The starting design is a 112-residue nanobody (VHH), set against a carboxypeptidase regulatory-like domain-containing protein from Planctomycetota. All three of its CDR loops meet a site made of target strands and loops.

The nanobody begins as: EVQLVESGGGLVQAGGSLRLSCVASGIAFSPGLNAWYRQPPGNERDWVATIYFSSTYYADSVKGRFTVSRDNAKNTLYLQMNSLEPEDTATYYCWDYFFAIWGQGTLVTVSS

The target, possibly one domain of the full protein, is: MPLRKLFFVTLLFVTLNGCSSRNPDWKETIPVTGVIHVDGEPAEGIHIKFHPKEGVDTDQTTETKAISDAEGKFTASTYELNDGAPVGEYTLTFEWLKLNPVSMQFGDDQLRGKYSKPDKSEHSVTVASGTPVDIGTIELKGKK

Predicted complex (target, then binder):
Amino acid sequence: MPLRKLFFVTLLFVTLNGCSSRNPDWKETIPVTGVIHVDGEPAEGIHIKFHPKEGVDTDQTTETKAISDAEGKFTASTYELNDGAPVGEYTLTFEWLKLNPVSMQFGDDQLRGKYSKPDKSEHSVTVASGTPVDIGTIELKGKK
Amino acid sequence: EVQLVESGGGLVQAGGSLRLSCVASGIAFSPGLNAWYRQPPGNERDWVATIYFSSTYYADSVKGRFTVSRDNAKNTLYLQMNSLEPEDTATYYCWDYFFAIWGQGTLVTVSS
């Protein structure tokens, strides 16, 4: 009786582990989420970049980024949407960009570069294997 | 893998309607910036419509006739094309800003 149940559980566990068809050359990525407020309100269209503190991996260069939605929510993406960030430590930068939809170009940062310099950033995140990250609410100031 | 796949093209008589779909895999269209472009035979690719969060934008040549929309639950971008004219004949492409990728295109032919 117990042996038959153990076999069925083992089969289900193997099936669940086989669901991903990620490119084998990709680094492992860990989910990272957060919320952006500007002047106490959810901010839509904040471009978030994740800058590795250890520098760029020139052998497997990656770019991890996100854009906040209407509720100010963002999820990091590296190789595919919402797949997270590689393991590591990052400083975060923020730009609030207005889109010209005809030219498909963004205008000047509405935050005037206040949060766009990685060496000046007070915002960081540590991403560890097996531990999804919720940064929580990041409060930015839009008025001087 | 991140892919965009357009569908819904075909042959239609002038004055008719078509609904194009663009299904994304490996990405979601929210809160993304997505657009439709078209390339008439032997011509350059032209912008048609853009959706950016809740805002929509249209080229003058399609304004009032075409509607872009997005269903985030189905991960699908749509282009509703009404009152089609022979000048609307083109291969229609879906585009995603975030990953800078194009779909494969779907051919629309409008006969007189």

Residues are numbered sequentially along each chain, not by an antibody scheme. Every structure and binding effect here is a computed prediction, and none has been measured.

In CDR3, the binder's Phe98 lies across target Lys65, Ala66, Ile67 and Ser77, with a backbone hydrogen bond to Lys65. Its neighbor Phe99 rests on target Tyr79, Glu80 and Leu81, while CDR2's Phe53 covers target Glu44, Gly45 and Ile67 through Asp69. The binder's Leu33, Trp47, Tyr52, Tyr57, Trp95 and Tyr97 meet a largely hydrophobic target loop running from Leu99 to Phe106. Each trial mutates the current lead, initially this design, and is judged against it.

Trial 1 combines Pro31Gly, Leu33Tyr, Thr50Asp and Tyr97Gly, and is predicted to be strongly deleterious. In the lead, Pro31 touches target Asp69, Leu33 meets Leu99 and Met104, Thr50 grazes Pro101 and Met104, and Tyr97 leans on Phe106. The variant cannot be placed reliably. The glycines remove contact surface and the aspartate brings charge near nonpolar residues, but no single mutation can be blamed.

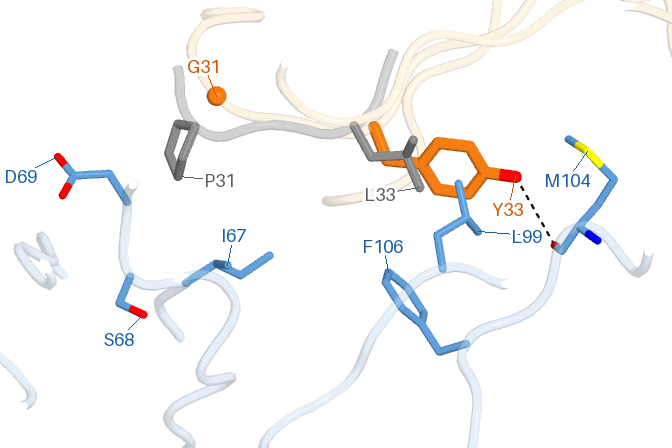
Leu33Tyr and Pro31Gly near target Asp69, Leu99 and Met104, with old side chains gray, new ones orange and target residues blue. Each close-up shows one of several predicted models, with close polar atoms joined by dashes; a bond that most other predictions lack is treated as absent in the text.

Trial 2, Phe99Trp, is predicted to be neutral. The larger ring keeps target Tyr79 and Glu80, gives up Leu81, and reaches Ser77 and Thr78. This CDR3 position seems to have room for either aromatic, trading some contacts for others. The lead keeps phenylalanine.

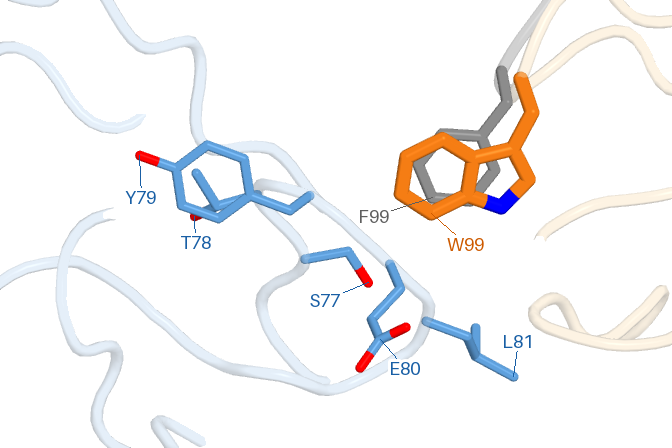
Phe99Trp beside target Ser77, Thr78, Tyr79, Glu80 and Leu81.

In trial 3, Ala28Ser, Ala35Leu, Tyr57Asn and Tyr97His together have a deleterious predicted effect. The two alanines only brush target Leu81 and Met104, respectively, whereas Tyr57 rests on Pro101 and Tyr97 on Phe106. Shrinking both tyrosines may loosen the hold on that loop, though the variant's position is too uncertain to tell.

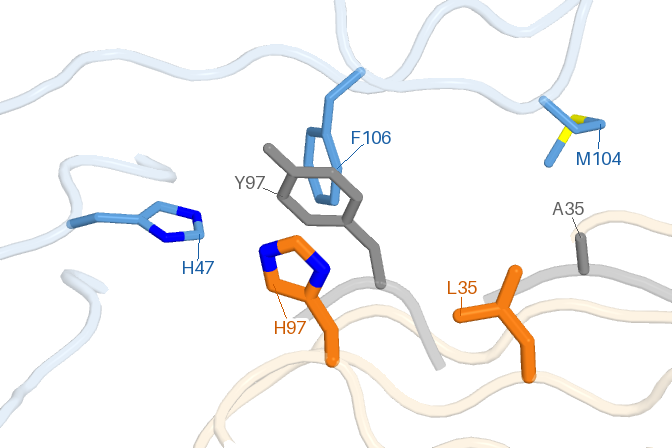
Tyr97His and Ala35Leu with target His47, Met104 and Phe106.

Trial 4 brings Leu33Tyr, Thr50Arg, Tyr57Leu and Phe98Ile, also predicted to be deleterious. The first three positions face target Leu99, Pro101 and Met104, an unpromising setting for arginine's charge. The fourth loses the flat ring that lay over target Lys65 through Ile67. No dependable complex emerges, so these remain possible causes.

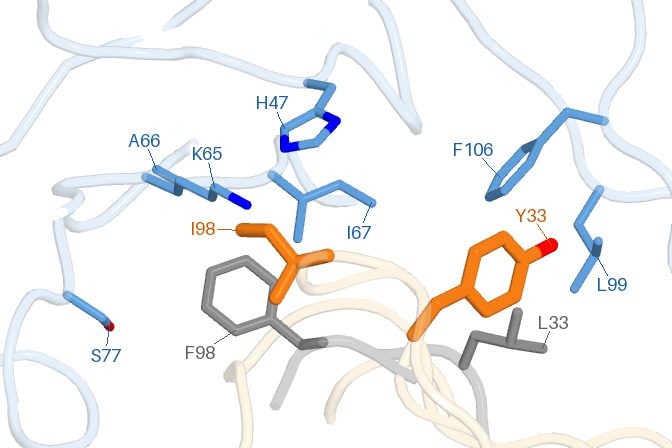
Phe98Ile and Leu33Tyr with target Lys65, Ile67, Ser77, Leu99 and Phe106.

For trial 5, the set Pro31Ala, Tyr52Phe, Tyr97Leu and Phe98Gly is predicted to be deleterious. The first three alter side chains touching target Asp69, Leu99 and Phe106, respectively. Glycine at 98 leaves nothing to cover the target strand around Ala66, a plausible cost, but the new contacts cannot be established.

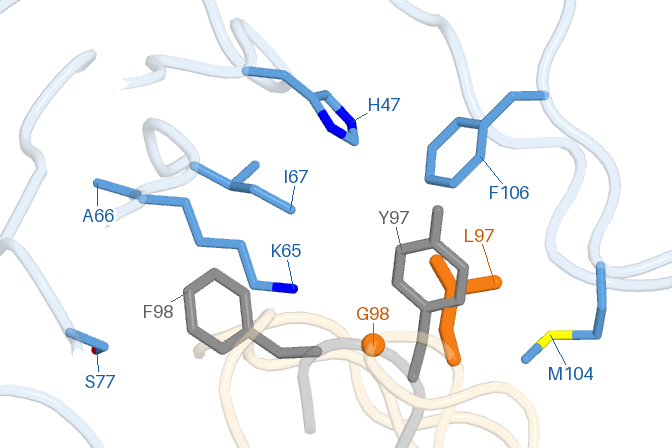
Phe98Gly and Tyr97Leu with target Lys65, Ala66, Ile67 and Phe106.

Trial 6 introduces Gly26Leu, Tyr52Glu, Phe53Tyr and Phe98Tyr, and the prediction is a deleterious change. Gly26 lies at the fringe, by target Glu80. Glutamate replaces a ring that met target Leu99, and both phenylalanines that rest on Ile67 acquire hydroxyls. Added polarity at these contacts could be costly, although the variant yields no trustworthy arrangement to inspect.

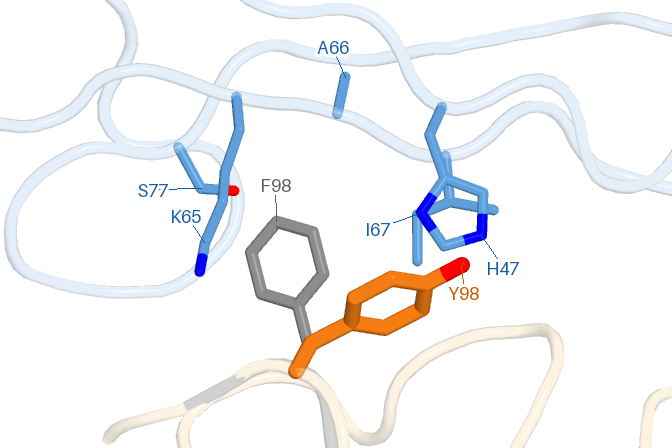
Phe98Tyr, laid onto the earlier design's pose, with target Lys65, Ala66, Ile67 and Ser77.

Trial 7 makes Tyr52Ile alone, which is predicted to be neutral. Isoleucine touches target Leu99 just as tyrosine did. Elsewhere the binder's Tyr97 picks up target Met104, while its Leu33 lets go of Leu99. In this design, a nonpolar side chain apparently serves as well as the ring. The lead is unchanged.

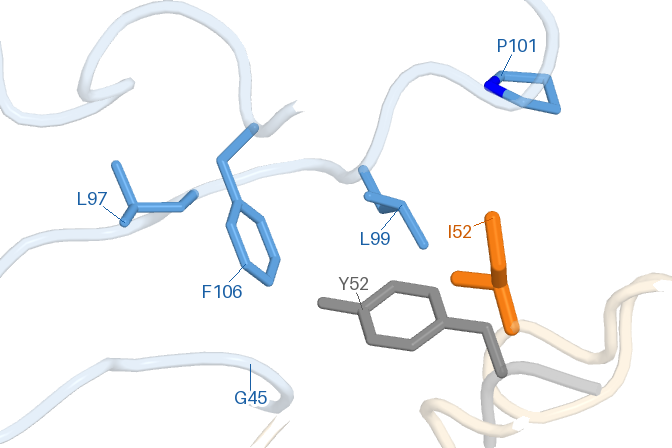
Tyr52Ile with target Leu97, Leu99, Pro101 and Phe106.

In trial 8, Pro31Arg, Trp95Val, Tyr97Met and Phe98Asp are jointly predicted to be deleterious. Three CDR3 aromatics disappear, which had covered target Met104, Phe106 and the strand around Ala66. Arginine might seem a partner for target Asp69, which Pro31 touches, but with the binding mode unresolved there is no evidence of such a pair.

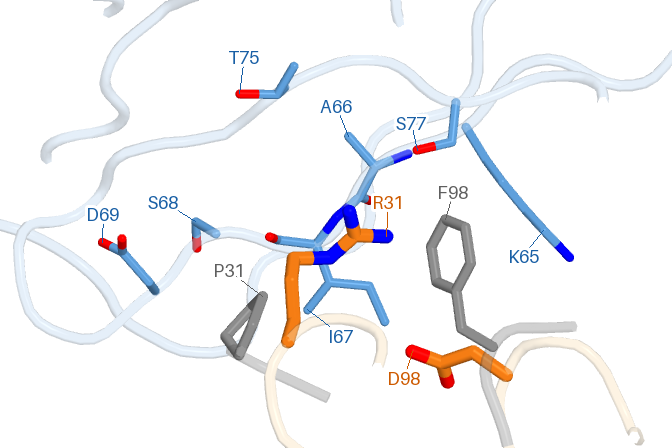
Pro31Arg and Phe98Asp, laid onto the earlier design's pose, with target Lys65, Ile67, Asp69 and Ser77.

Trial 9 is Ala35Met, with a neutral predicted effect. The longer side chain turns a marginal touch on target Met104 into real contact, and the binder's Tyr52 gains target Phe106. The extra contact brings no evident advantage, so alanine stays.

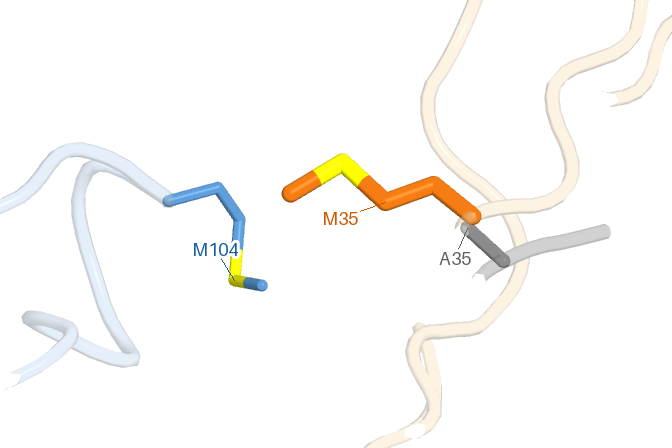
Ala35Met beside target Met104.

Trial 10, Tyr97Glu, is predicted to be strongly beneficial. Glutamate retains the contact with target Phe106, presumably through its methylene groups. Meanwhile the binder's Tyr52 gains Phe106, and its Tyr57 gains target Leu99 and Met104. One inference is that the slimmer side chain lets the target loop settle against CDR2. No salt bridge appears, however, and the contacts do not explain why glutamate in particular suits; the earlier replacements here all came with other mutations. This variant becomes the current lead.

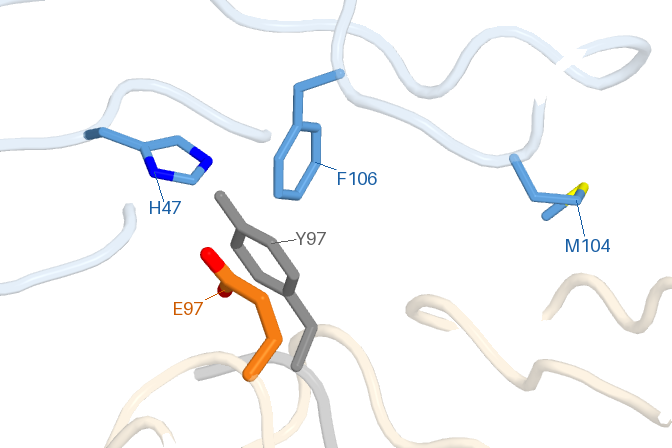
Tyr97Glu with target His47, Met104 and Phe106.

Trial 11 puts a glutamate in CDR1 with Leu33Glu, and is predicted to be strongly deleterious. In the current lead, Leu33 touches target Leu99 and Phe106; glutamate keeps only Leu99. The binder's Tyr52 gains a hydrogen bond to the backbone of target Leu97, evidently too little compensation. A carboxylate probably pays heavily for shedding water in this greasy spot.

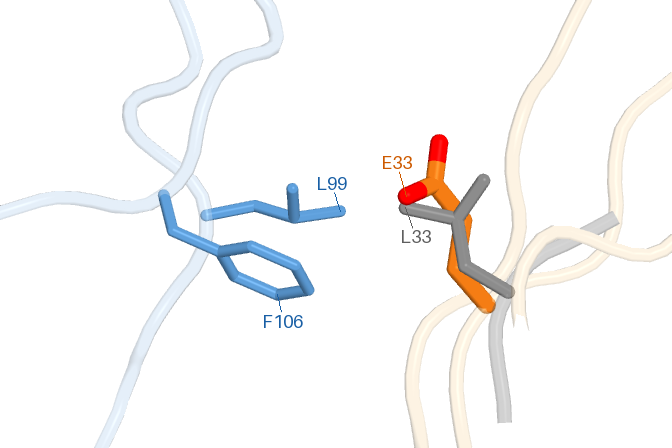
Leu33Glu beside target Leu99 and Phe106.

In trial 12, Phe98Tyr on its own is predicted to be highly deleterious. Phenylalanine sat against target Lys65, Ala66, Ile67 and Ser77, and with just a hydroxyl added, the binder no longer docks convincingly. That suggests a close fit, with little room for an extra polar atom at the ring's tip.

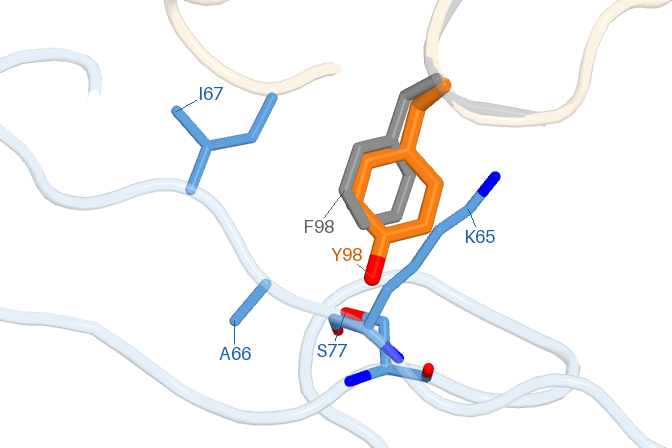
Phe98Tyr, laid onto the earlier design's pose, against target Lys65, Ala66, Ile67 and Ser77.

Trial 13, Asn34Leu, is predicted to be beneficial. Neither side chain makes steady contact with the target, so the interface does not explain the result. Leucine may sit better within the nanobody and support the neighboring Leu33, but that is conjecture. The mutation joins Tyr97Glu in the current lead.

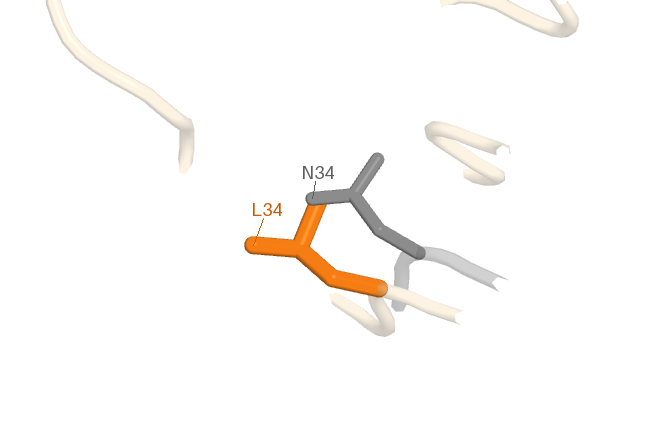
Asn34Leu, with no target residue close enough to be drawn.

Trial 14 reworks CDR1 with Ala28Gly, Ser30Gly, Pro31Asp and Leu33Phe, a combination predicted to be beneficial. Position 28 loses its faint touch on target Leu81, while position 30 keeps its own. Pro31 by now rests on target Ile67, and aspartate preserves that contact while adding a hydrogen bond to Ile67's backbone. Phenylalanine at 33 meets target Leu99 and Phe106, as leucine did. The new bond, the broader nonpolar surface and a more flexible loop could each contribute, and their shares cannot be separated. All four mutations are carried forward.

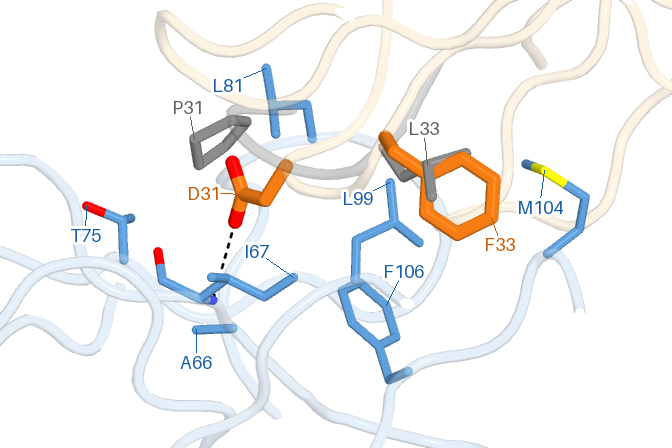
Leu33Phe and Pro31Asp with target Ile67, Leu99 and Phe106.

With trial 15 comes Phe98Ile alone, and its predicted effect is strongly deleterious. The lead's ring still covers target Lys65, Ala66, Ile67 and Ser77, alongside the backbone hydrogen bond to Lys65, whereas the variant finds no credible placement. Being hydrophobic is apparently not enough. Taken with tyrosine, this points to a need for phenylalanine's particular size and flat, nonpolar shape.

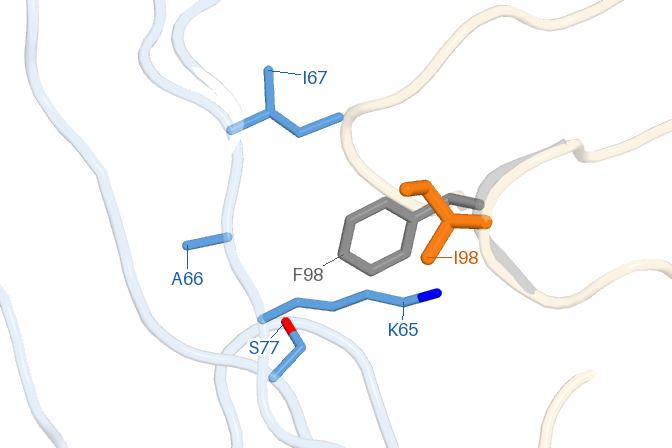
Phe98Ile against target Lys65, Ala66, Ile67 and Ser77.

Trial 16 combines Phe29Tyr, Tyr52Asp, Tyr57Arg and Phe99Glu, and is predicted to be strongly deleterious. In the lead, Phe29 skims target Leu81, and Tyr52 hydrogen-bonds to target His47 while touching Leu99 and Phe106. Tyr57 meets target Leu99 and Pro101, and Phe99 rests on Glu80 and Leu81. Three contacting rings become charged side chains, one of them an acid beside target Glu80. Lost packing and repulsion are reasonable suspects, but the variant's geometry is undetermined and the lead stands.

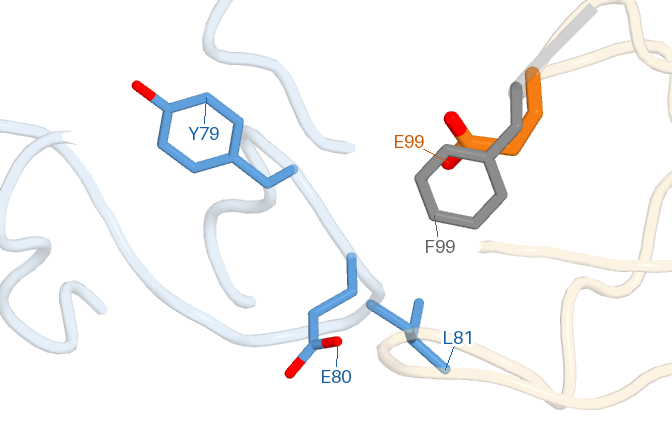
Phe99Glu, laid onto the earlier design's pose, with target Tyr79, Glu80 and Leu81.

The best design overall is therefore the one from trial 14, carrying Ala28Gly, Ser30Gly, Pro31Asp, Leu33Phe, Asn34Leu and Tyr97Glu. It is predicted to be far better than the start, and its interface is modelled with confidence.

Its sequence is: EVQLVESGGGLVQAGGSLRLSCVASGIGFGDGFLAWYRQPPGNERDWVATIYFSSTYYADSVKGRFTVSRDNAKNTLYLQMNSLEPEDTATYYCWDEFFAIWGQGTLVTVSS

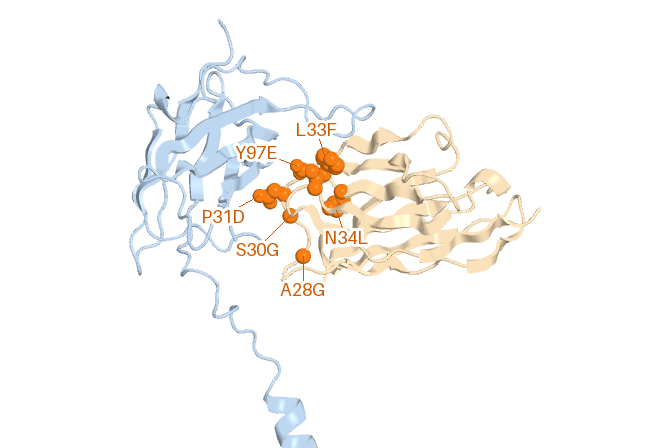
The whole final complex, with the target pale blue, the binder pale orange and side chains that differ from the start shown as orange spheres.

Against this target, the predictions favor a binder that covers the strand around Ile67 and the loop from Leu99 to Phe106 together. On the strand, they favor phenylalanine at binder position 98, where both tyrosine and isoleucine fare much worse. The binder's Phe53 and Asp31 flank it on target Ile67, the aspartate bonding to the backbone, though neither was tested alone. Nearby, binder position 99 accepts either phenylalanine or tryptophan against target Glu80.

On the loop, the predictions favor a nonpolar side chain at binder position 33, leucine or phenylalanine, supported by Tyr52 and Tyr57, with Trp47 and Thr50 against target Met104. Isoleucine could stand in at 52 in the starting design, but cannot make tyrosine's later hydrogen bond to target His47. Glutamate is strongly preferred to tyrosine at binder position 97, and leucine to asparagine at 34, away from the interface. The changes they disfavor are replacing Phe98, placing an acid at 33, and exchanging several contacting aromatics at once for small or charged residues.